# Nanobody variants against a fungal acyl-CoA N-acyltransferase

The target is an acyl-CoA N-acyltransferase from Auriculariales sp. MPI-PUGE-AT-0066.

Target sequence: MSNLVVRSATLEDLSAIEELRTAAFDESGDSLRVFPGGLTDPEGLQQFLLERIRKNLSGEDPTVSAQIWMVAEDSVTRKLAAVMRYEKFEDVCAKPQVPIIELPFAGPDSARFFNELTATRRELMGSQLHYYVHLLAAHPRFQRRGAARALMSHLFTIANSEDTTIYLESSQVAVPVYKRLGFKEMGRTIPFPCAPGEELGSVVSTIMIKEPES

Starting nanobody, numbered sequentially rather than by an antibody scheme: QVQLVESGGGLVQAGDSLRVSCAGSGFSFSFRLLGWFRQAPGKEREFVASIKLFGNTEYADSVRGRFTISRDNAESMMYLQMNSLKPEDTAVYYCAAAKYAFGGPVTEDDFDYWGQGTQVTVSS

A model of the two together, with the target as the first chain:
């Protein structure tokens, strides 16, 4: 029986959120594809990512606004099972895109990836109102226990009541999960950053949307 | 292969101090929840101390203020400094590590890797 409680995150959740994110992305190796500098300085990378989350949660960074952080908590153990970060956009094209040039710990292809994510969303959504899911991650020990579904159901309720589309970029393994949740592929993929020896395009992010339900 | 090896156990007198160590191999201690457990003869294994990614510590009430857990990620070492030892601290002490860190309170089920244990005996 599920004992998951969906609630807003607070700064008290900061370390737990980063621990959860690390656990979720260590399974795939994707964190090191984006941030290969973590191979030589794993603690530095961890602190860099923690500080980014802190600034976002606190609202301290004026260039990142209106993002909402939700967690699914196991009420029995008090462990975080999943986290979601999302943002409502009235018009993603209202301001010019500011390209990312360089990121700490990032590989040579990481800025291209993030810039392409933004450029593609601007192309496909334009001035259309939408929710953008920046992050949805479930702890490996909570996978298949409905934690990610619980967080998405929270967003579905809001988006349906507002007659608003949800947009995300899915990992290849998550595409079937999002289809079962009612997302549709948009026919666009974005090459993910490569590990050494991988060919660009061998791993992709898949653009998916979900229309509101009446 | 992941291995945890404890060392530093022995026989001491009540009131003494002792430091036990845990050496890890086959994985990085970075990003890991680490802990110490102990098992006295005829008793179930019990939690002693844990240390999380950013240095947050948790202690069993019976050892709080007397024991200190610490870690050296660069050397893949974890330590338990045990001060003011009592006969009731006599046990086999186990080093433990989690494959994944968790938010929230620490439980024994969070730990995936276990050492063989080191005996600590406190005579009166």
């Amino acid at each position: 029986m599920s004992n998951l409680v969906v609630r807003s995150a607070t700064l008290e959740d900061l370390s737990a959120i980063e621990e959860l994110r690390t656990a979720a992305f260590d399974e795939s190796g994707d964190s090191l594809r984006v941030f290969p500098g973590g191979l030589t300085d794993p603690e530095g990378l961890q602190q860099f990512l923690l500080e980014r989350i802190r600034k976002n949660l606190s609202g301290e960074d004026p260039t990142v606004s209106a993002q909402i952080w939700m967690v699914a908590e196991d009420s029995v153990t008090r462990k975080l099972a999943a986290v979601m970060r999302y943002e409502k956009f009235e018009d993603v094209c209202a301001k010019p895109q500011v390209p990312i040039i360089e990121l700490p710990f990032a590989g040579p292809d990481s800025a291209r990836f993030f810039n392409e994510l933004t450029a593609t969303r601007r192309e496909l959504m334009g001035s259309q109102l939408h929710y953008y899911v920046h992050l949805l991650a479930a702890h490996p020990r909570f996978q298949r226990r409905g934690a990610a579904r619980a967080l998405m159901s929270h967003l579905f309720t809001i988006a349906n009541s507002e007659d608003t589309t949800i947009y995300l970029e899915s990992s290849q393994v998550a595409v079937p999960v999002y289809k079962r949740l009612g997302f549709k592929e948009m026919g666009r993929t974005i090459p993910f950053p490569c590990a050494p020896g991988e060919e660009l395009g061998s791993v992709v992010s898949t653009i998916m949307i979900k229309e509101p339900e009446s | 292969q992941v291995q945890l090896v404890e060392s530093g156990g022995g026989l001491v007198q009540a009131g003494d101090s002792l430091r036990v160590s845990c050496a890890g191999s086959g994985f990085s201690f970075s990003f890991r929840l680490l802990g110490w457990f102990r098992q006295a003869p005829g008793k179930e294994r019990e939690f002693v101390a844990s240390i999380k990614l950013f240095g947050n510590t948790e202690y069993a009430d019976s050892v709080r203020g007397r024991f200190t857990i610490s870690r050296d990620n660069a050397e893949s070492m974890m330590y338990l400094q045990m001060n003011s030892l009592k006969p009731e601290d006599t046990a086999v002490y186990y080093c433990a590590a989690a494959k994944y860190a968790f938010g929230g309170p620490v439980t024994e089920d969070d730990f995936d890797y276990w050492g063989q244990g080191t005996q600590v005996t406190v005579s009166s």

No binder here has been made or tested; all structures and binding effects are predictions.

## 1. G103R

The G103R variant is predicted to bind less strongly than the starting design, which is the reference until a variant improves on it. The replacement puts a long, positive side chain into the binder's CDR3, where glycine allowed a flexible backbone. Neither design has a reliable placement on the target, so no contact explains the loss.

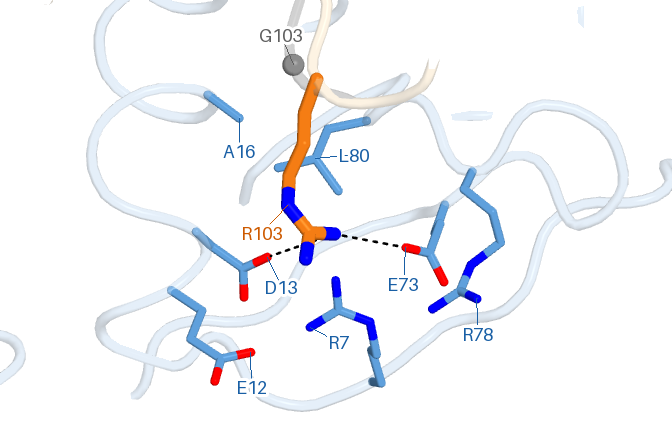
G103R near target Glu12, Asp13, Arg78 and Leu80, with the old side chain gray, the new one orange and target residues blue. Only one of the repeated predictions is pictured each time, with dashes for its possible hydrogen bonds; the description keeps to bonds found in a majority of the models.

## 2. S30R + P105H

For S30R + P105H, the predicted outcome is a loss of binding. The binder gains a positive charge in CDR1 and gives up a backbone-stiffening proline in CDR3. Its position remains uncertain, and the two effects cannot be separated.

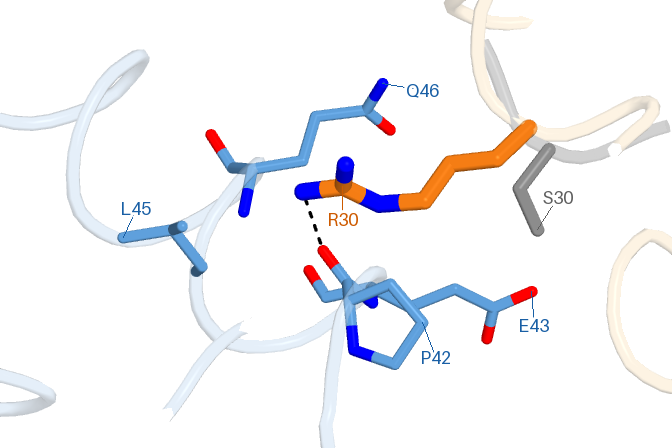
S30R with target Pro42, Glu43, Leu45 and Gln46.

## 3. D109I

The D109I variant is dropped, as its computed binding is weaker. A negative side chain in the binder's CDR3 becomes branched and hydrophobic. That can be costly at an exposed position, but without a dependable model of the complex, the cause is unknown.

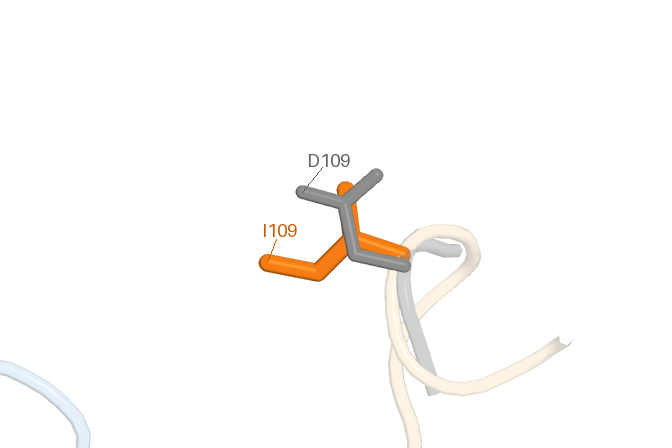
D109I, with no target residue near enough to draw.

## 4. D110N

It seems from the prediction that D110N binds less strongly than the reference. Asparagine keeps roughly the shape of the binder's CDR3 aspartate while removing its charge. Neither version docks convincingly, so no particular interaction can be blamed.

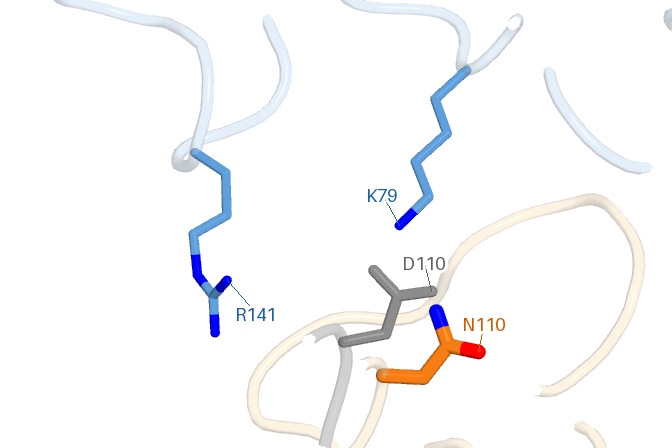
D110N with target Lys79 and Arg141.

## 5. S30K

The modelled effect of S30K is a loss of binding. Both designs with a long, positive residue at this CDR1 position have now fared worse than the one with serine, though their uncertain placements offer no explanation.

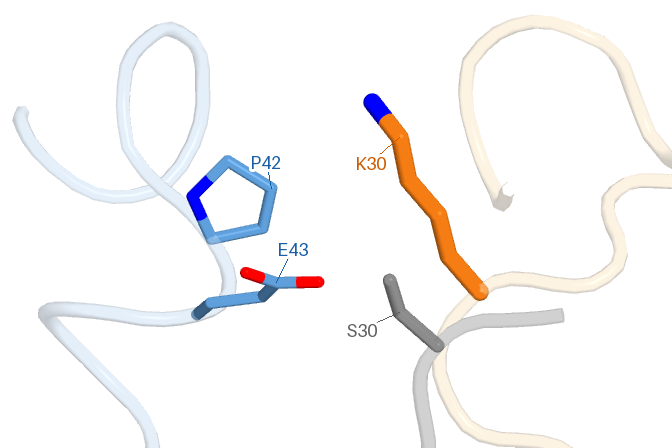
S30K with target Pro42 and Glu43.

## 6. L53R

The L53R variant is set aside, with weaker predicted binding. It exchanges a hydrophobic residue in the binder's CDR2 for a charged hydrogen-bond donor. There is no trustworthy pose before or after, and the starting design remains the reference.

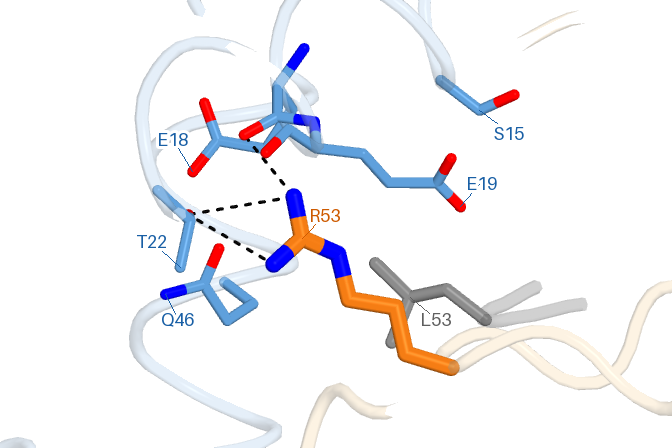
L53R with target Ser15, Glu18, Glu19, Thr22 and Gln46.

## 7. F102I

The F102I variant is predicted to bind more strongly and becomes the reference. The nanobody now takes a definite position, with its CDR3 Ile102 grazing target Glu19, Lys79 and His139. Such light contact hardly accounts for the gain. Perhaps a smaller, β-branched side chain lets the loop settle where the aromatic ring did not.

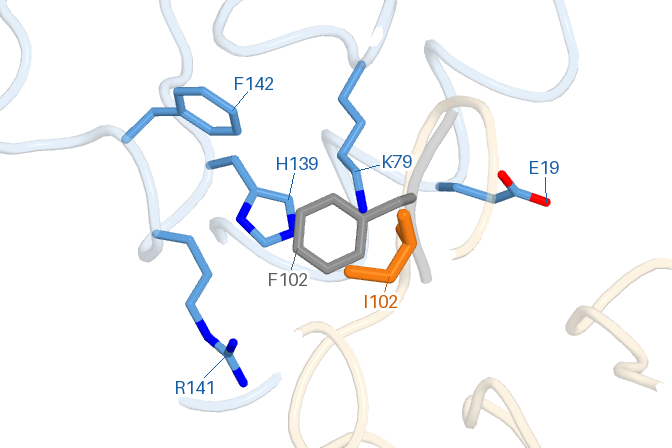
F102I with target Glu19, Lys79, His139, Arg141 and Phe142.

## 8. I102T

For I102T, predicted binding is essentially unchanged, so Ile102 stays. Threonine is also β-branched, but its hydroxyl allows a hydrogen bond to target Lys79 in place of isoleucine's light contacts. Elsewhere, binder Phe54 loses its packing against target Glu19. These changes may offset each other, and the tie suggests that compact shape matters more here than hydrophobicity.

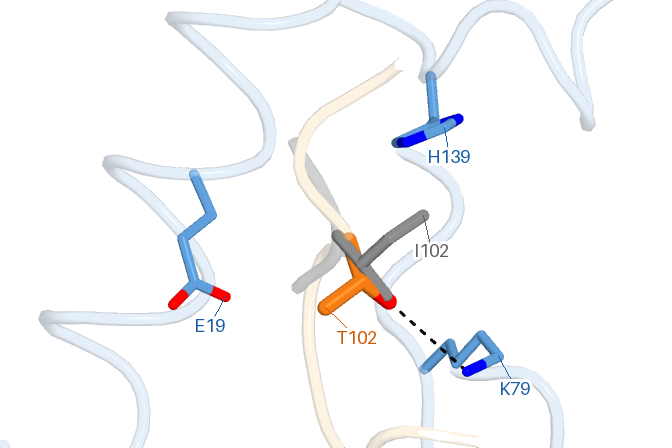
I102T with target Glu19, Lys79 and His139.

## 9. K52G + F54L

The K52G + F54L variant is dropped, with far weaker predicted binding. Both positions lie in CDR2. In the reference, binder Lys52 rests against target Glu19 and forms a salt bridge with it, while binder Phe54 lies against Glu18, Glu19, Gln46 and Leu50 on the target's helices.

Glycine removes the charge pair, leucine offers less surface, and the defined pose disappears. Either replacement, or the combination, could be responsible.

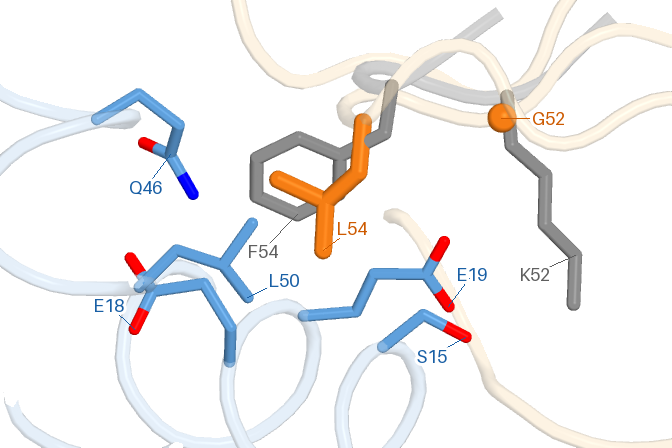
K52G + F54L with target Ser15, Glu18, Glu19, Gln46 and Leu50.

## 10. F54N + G104I

The F54N + G104I variant appears to bind far less strongly in the model. Small, polar asparagine is an unlikely substitute for the CDR2 ring's packing against the target helices. In CDR3, binder Gly104 brushes target Ala16, Arg78 and Lys79, where isoleucine may be too bulky. The variant has no reliable pose, and neither explanation is tested alone.

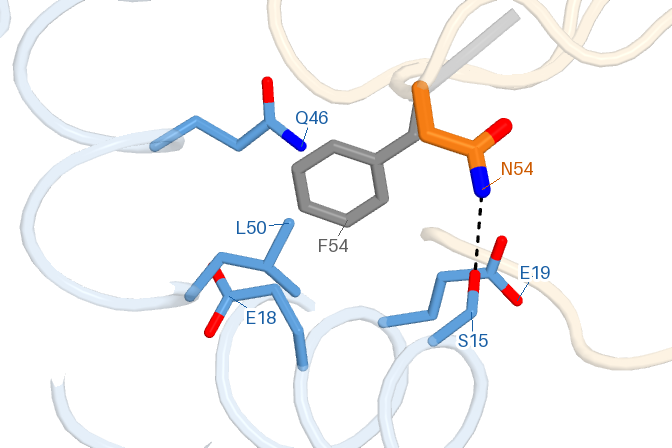
F54N with target Ser15, Glu18, Glu19, Gln46 and Leu50.

## 11. V106L + D109E

The predicted outcome of V106L + D109E is a large loss of binding. In the reference's CDR3, Val106 makes slight contact with target Lys79, and the backbone of Asp109 hydrogen-bonds to target Arg141. Each replacement adds just one carbon, yet the binder no longer docks convincingly. The contacts do not explain so large an effect, although the loop's shape may be sensitive to these side chains.

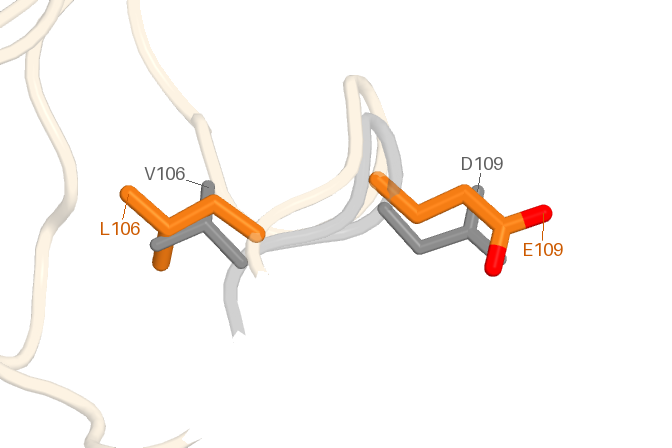
V106L + D109E, with no target residue near enough to draw.

## 12. R32Y + I102E

The R32Y + I102E variant is discarded, as its computed binding is much weaker. Binder Arg32, in CDR1, has no persistent target contact in the reference, while Ile102 sits lightly against target Glu19, Lys79 and His139. Together the replacements remove a positive charge and add a negative one, and the pose becomes uncertain. Repulsion from the target's glutamates is plausible, but the loss cannot be assigned to either position.

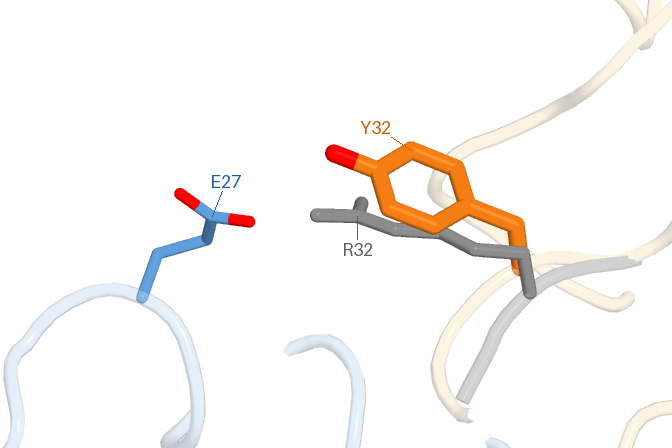
R32Y, with the variant laid onto the earlier design's pose and target Glu27 drawn.

## 13. F29S

The F29S variant is predicted to bind more strongly and becomes the reference, retaining Ile102. Neither phenylalanine nor serine at this CDR1 position touches the target consistently, but the surrounding contacts shift.

Binder Arg32 now leans on target Thr22, and binder Phe54 reaches target Pro42 and Glu43. Meanwhile, binder Phe31 leaves target Pro42 and Gln46, and binder Leu53 leaves target Glu19. The benefit is probably indirect: removing a large ring may let CDR1 and CDR2 seat differently.

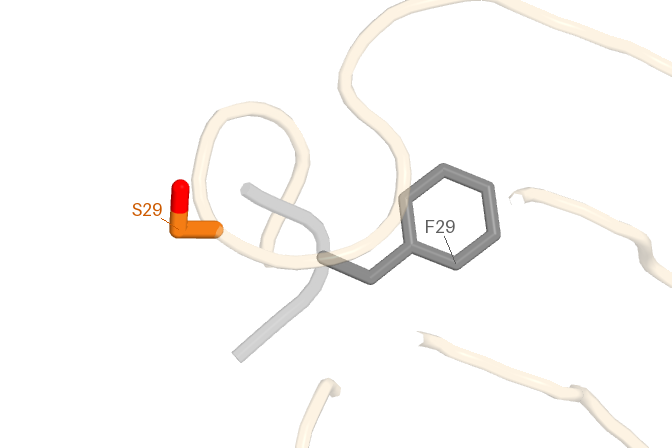
F29S, with no target residue near enough to draw.

## 14. L53R + F54L

For L53R + F54L, the predicted outcome is improved binding, and both CDR2 replacements join the reference. Binder Leu53 has no lasting contact, whereas Arg53 lies along target Pro42 and Glu43 and hydrogen-bonds to Gln46. Arginine suits such a surface, offering a long aliphatic stem and a polar tip. Binder Phe54 contacts target Pro42, Glu43 and Gln46; Leu54 covers Glu43, Gln46 and Gln47.

Elsewhere, binder Arg32 forms salt bridges with target Glu18 and Glu19, while binder Lys52 loses its hold on Glu19. Neither replacement can take sole credit. Both appeared in earlier losing variants, L53R alone and F54L with K52G, which suggests that their value depends on the surrounding sequence and pose.

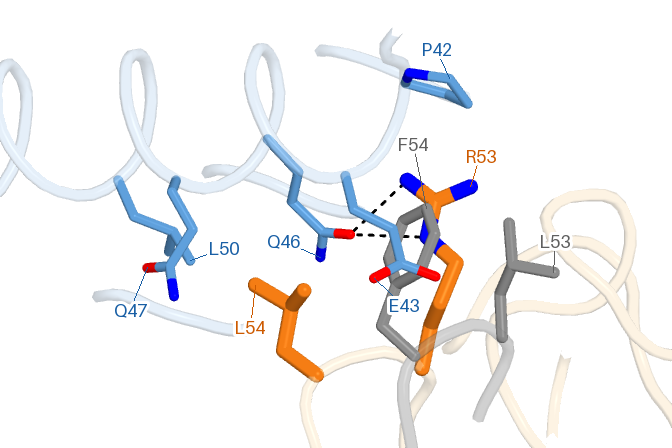
L53R + F54L with target Pro42, Glu43, Gln46, Gln47 and Leu50.

## 15. G104N

The G104N variant is dropped, with weaker predicted binding. In CDR3, binder Gly104 skims target Arg78 and Lys79, while asparagine grazes only Lys79. Target Glu19 switches its salt bridge from binder Arg32 back to Lys52, and binder Tyr100 loses contact with target Thr22. A side chain here may nudge the binder out of position, consistent with the loss in the variant containing G104I.

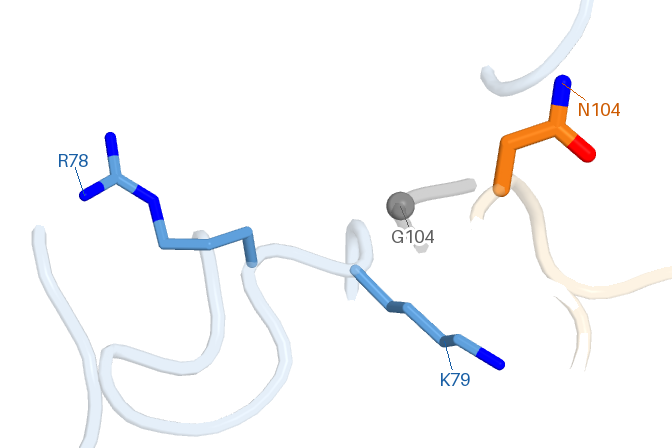
G104N with target Arg78 and Lys79.

## The best design and what the target favors

The best design carries F29S + L53R + F54L + F102I. It has a confidently modelled interface and is predicted to bind far better than the start.

Final sequence: QVQLVESGGGLVQAGDSLRVSCAGSGFSSSFRLLGWFRQAPGKEREFVASIKRLGNTEYADSVRGRFTISRDNAESMMYLQMNSLKPEDTAVYYCAAAKYAIGGPVTEDDFDYWGQGTQVTVSS

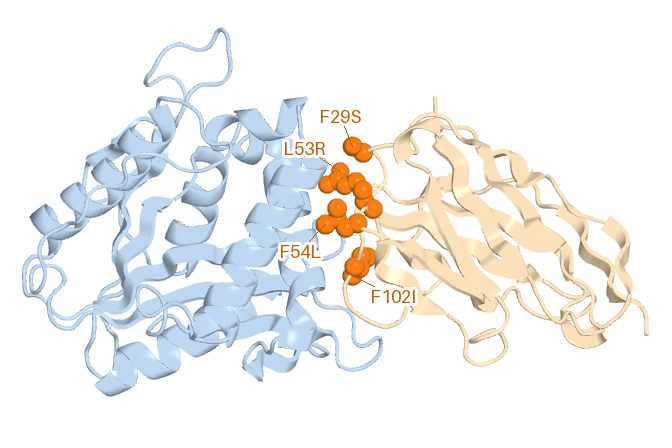
The final complex, with the target pale blue, the binder pale orange and side chains that differ from the start as orange spheres.

On the target's helices, the predictions favor a positive residue facing Glu18 and Glu19, supplied by binder Arg32. Binder Tyr100 spreads its ring over Thr22, Ala23 and Asp26 and hydrogen-bonds to Asp26. The patch from Pro42 to Gln47 suits long, polar Arg53 paired with aliphatic Leu54, with small Ser29 against Pro42. Binder Lys52 and framework Asn73 add hydrogen bonds to target Ser15 and Glu43, respectively.

On the target's loops, the predictions favor acidic partners: binder Asp110 pairs with Lys79, and binder Asp112 with Arg141. Position 102 suits a compact, β-branched residue, either isoleucine or threonine. Much of CDR3 engages through backbone hydrogen bonds: Ala101 to target Glu19 and His139, Gly103 to Leu80, Pro105 to Lys79, and Asp109 and Asp110 to Arg141.

The predictions argue against phenylalanine at binder positions 29 and 102, and against replacing Gly104. With less certainty, since the evidence comes from paired replacements or unreliable poses, they also discourage positive residues at 30 and 103, removing the charges at 32, 52, 109 and 110, and lengthening the side chains at 106 and 109.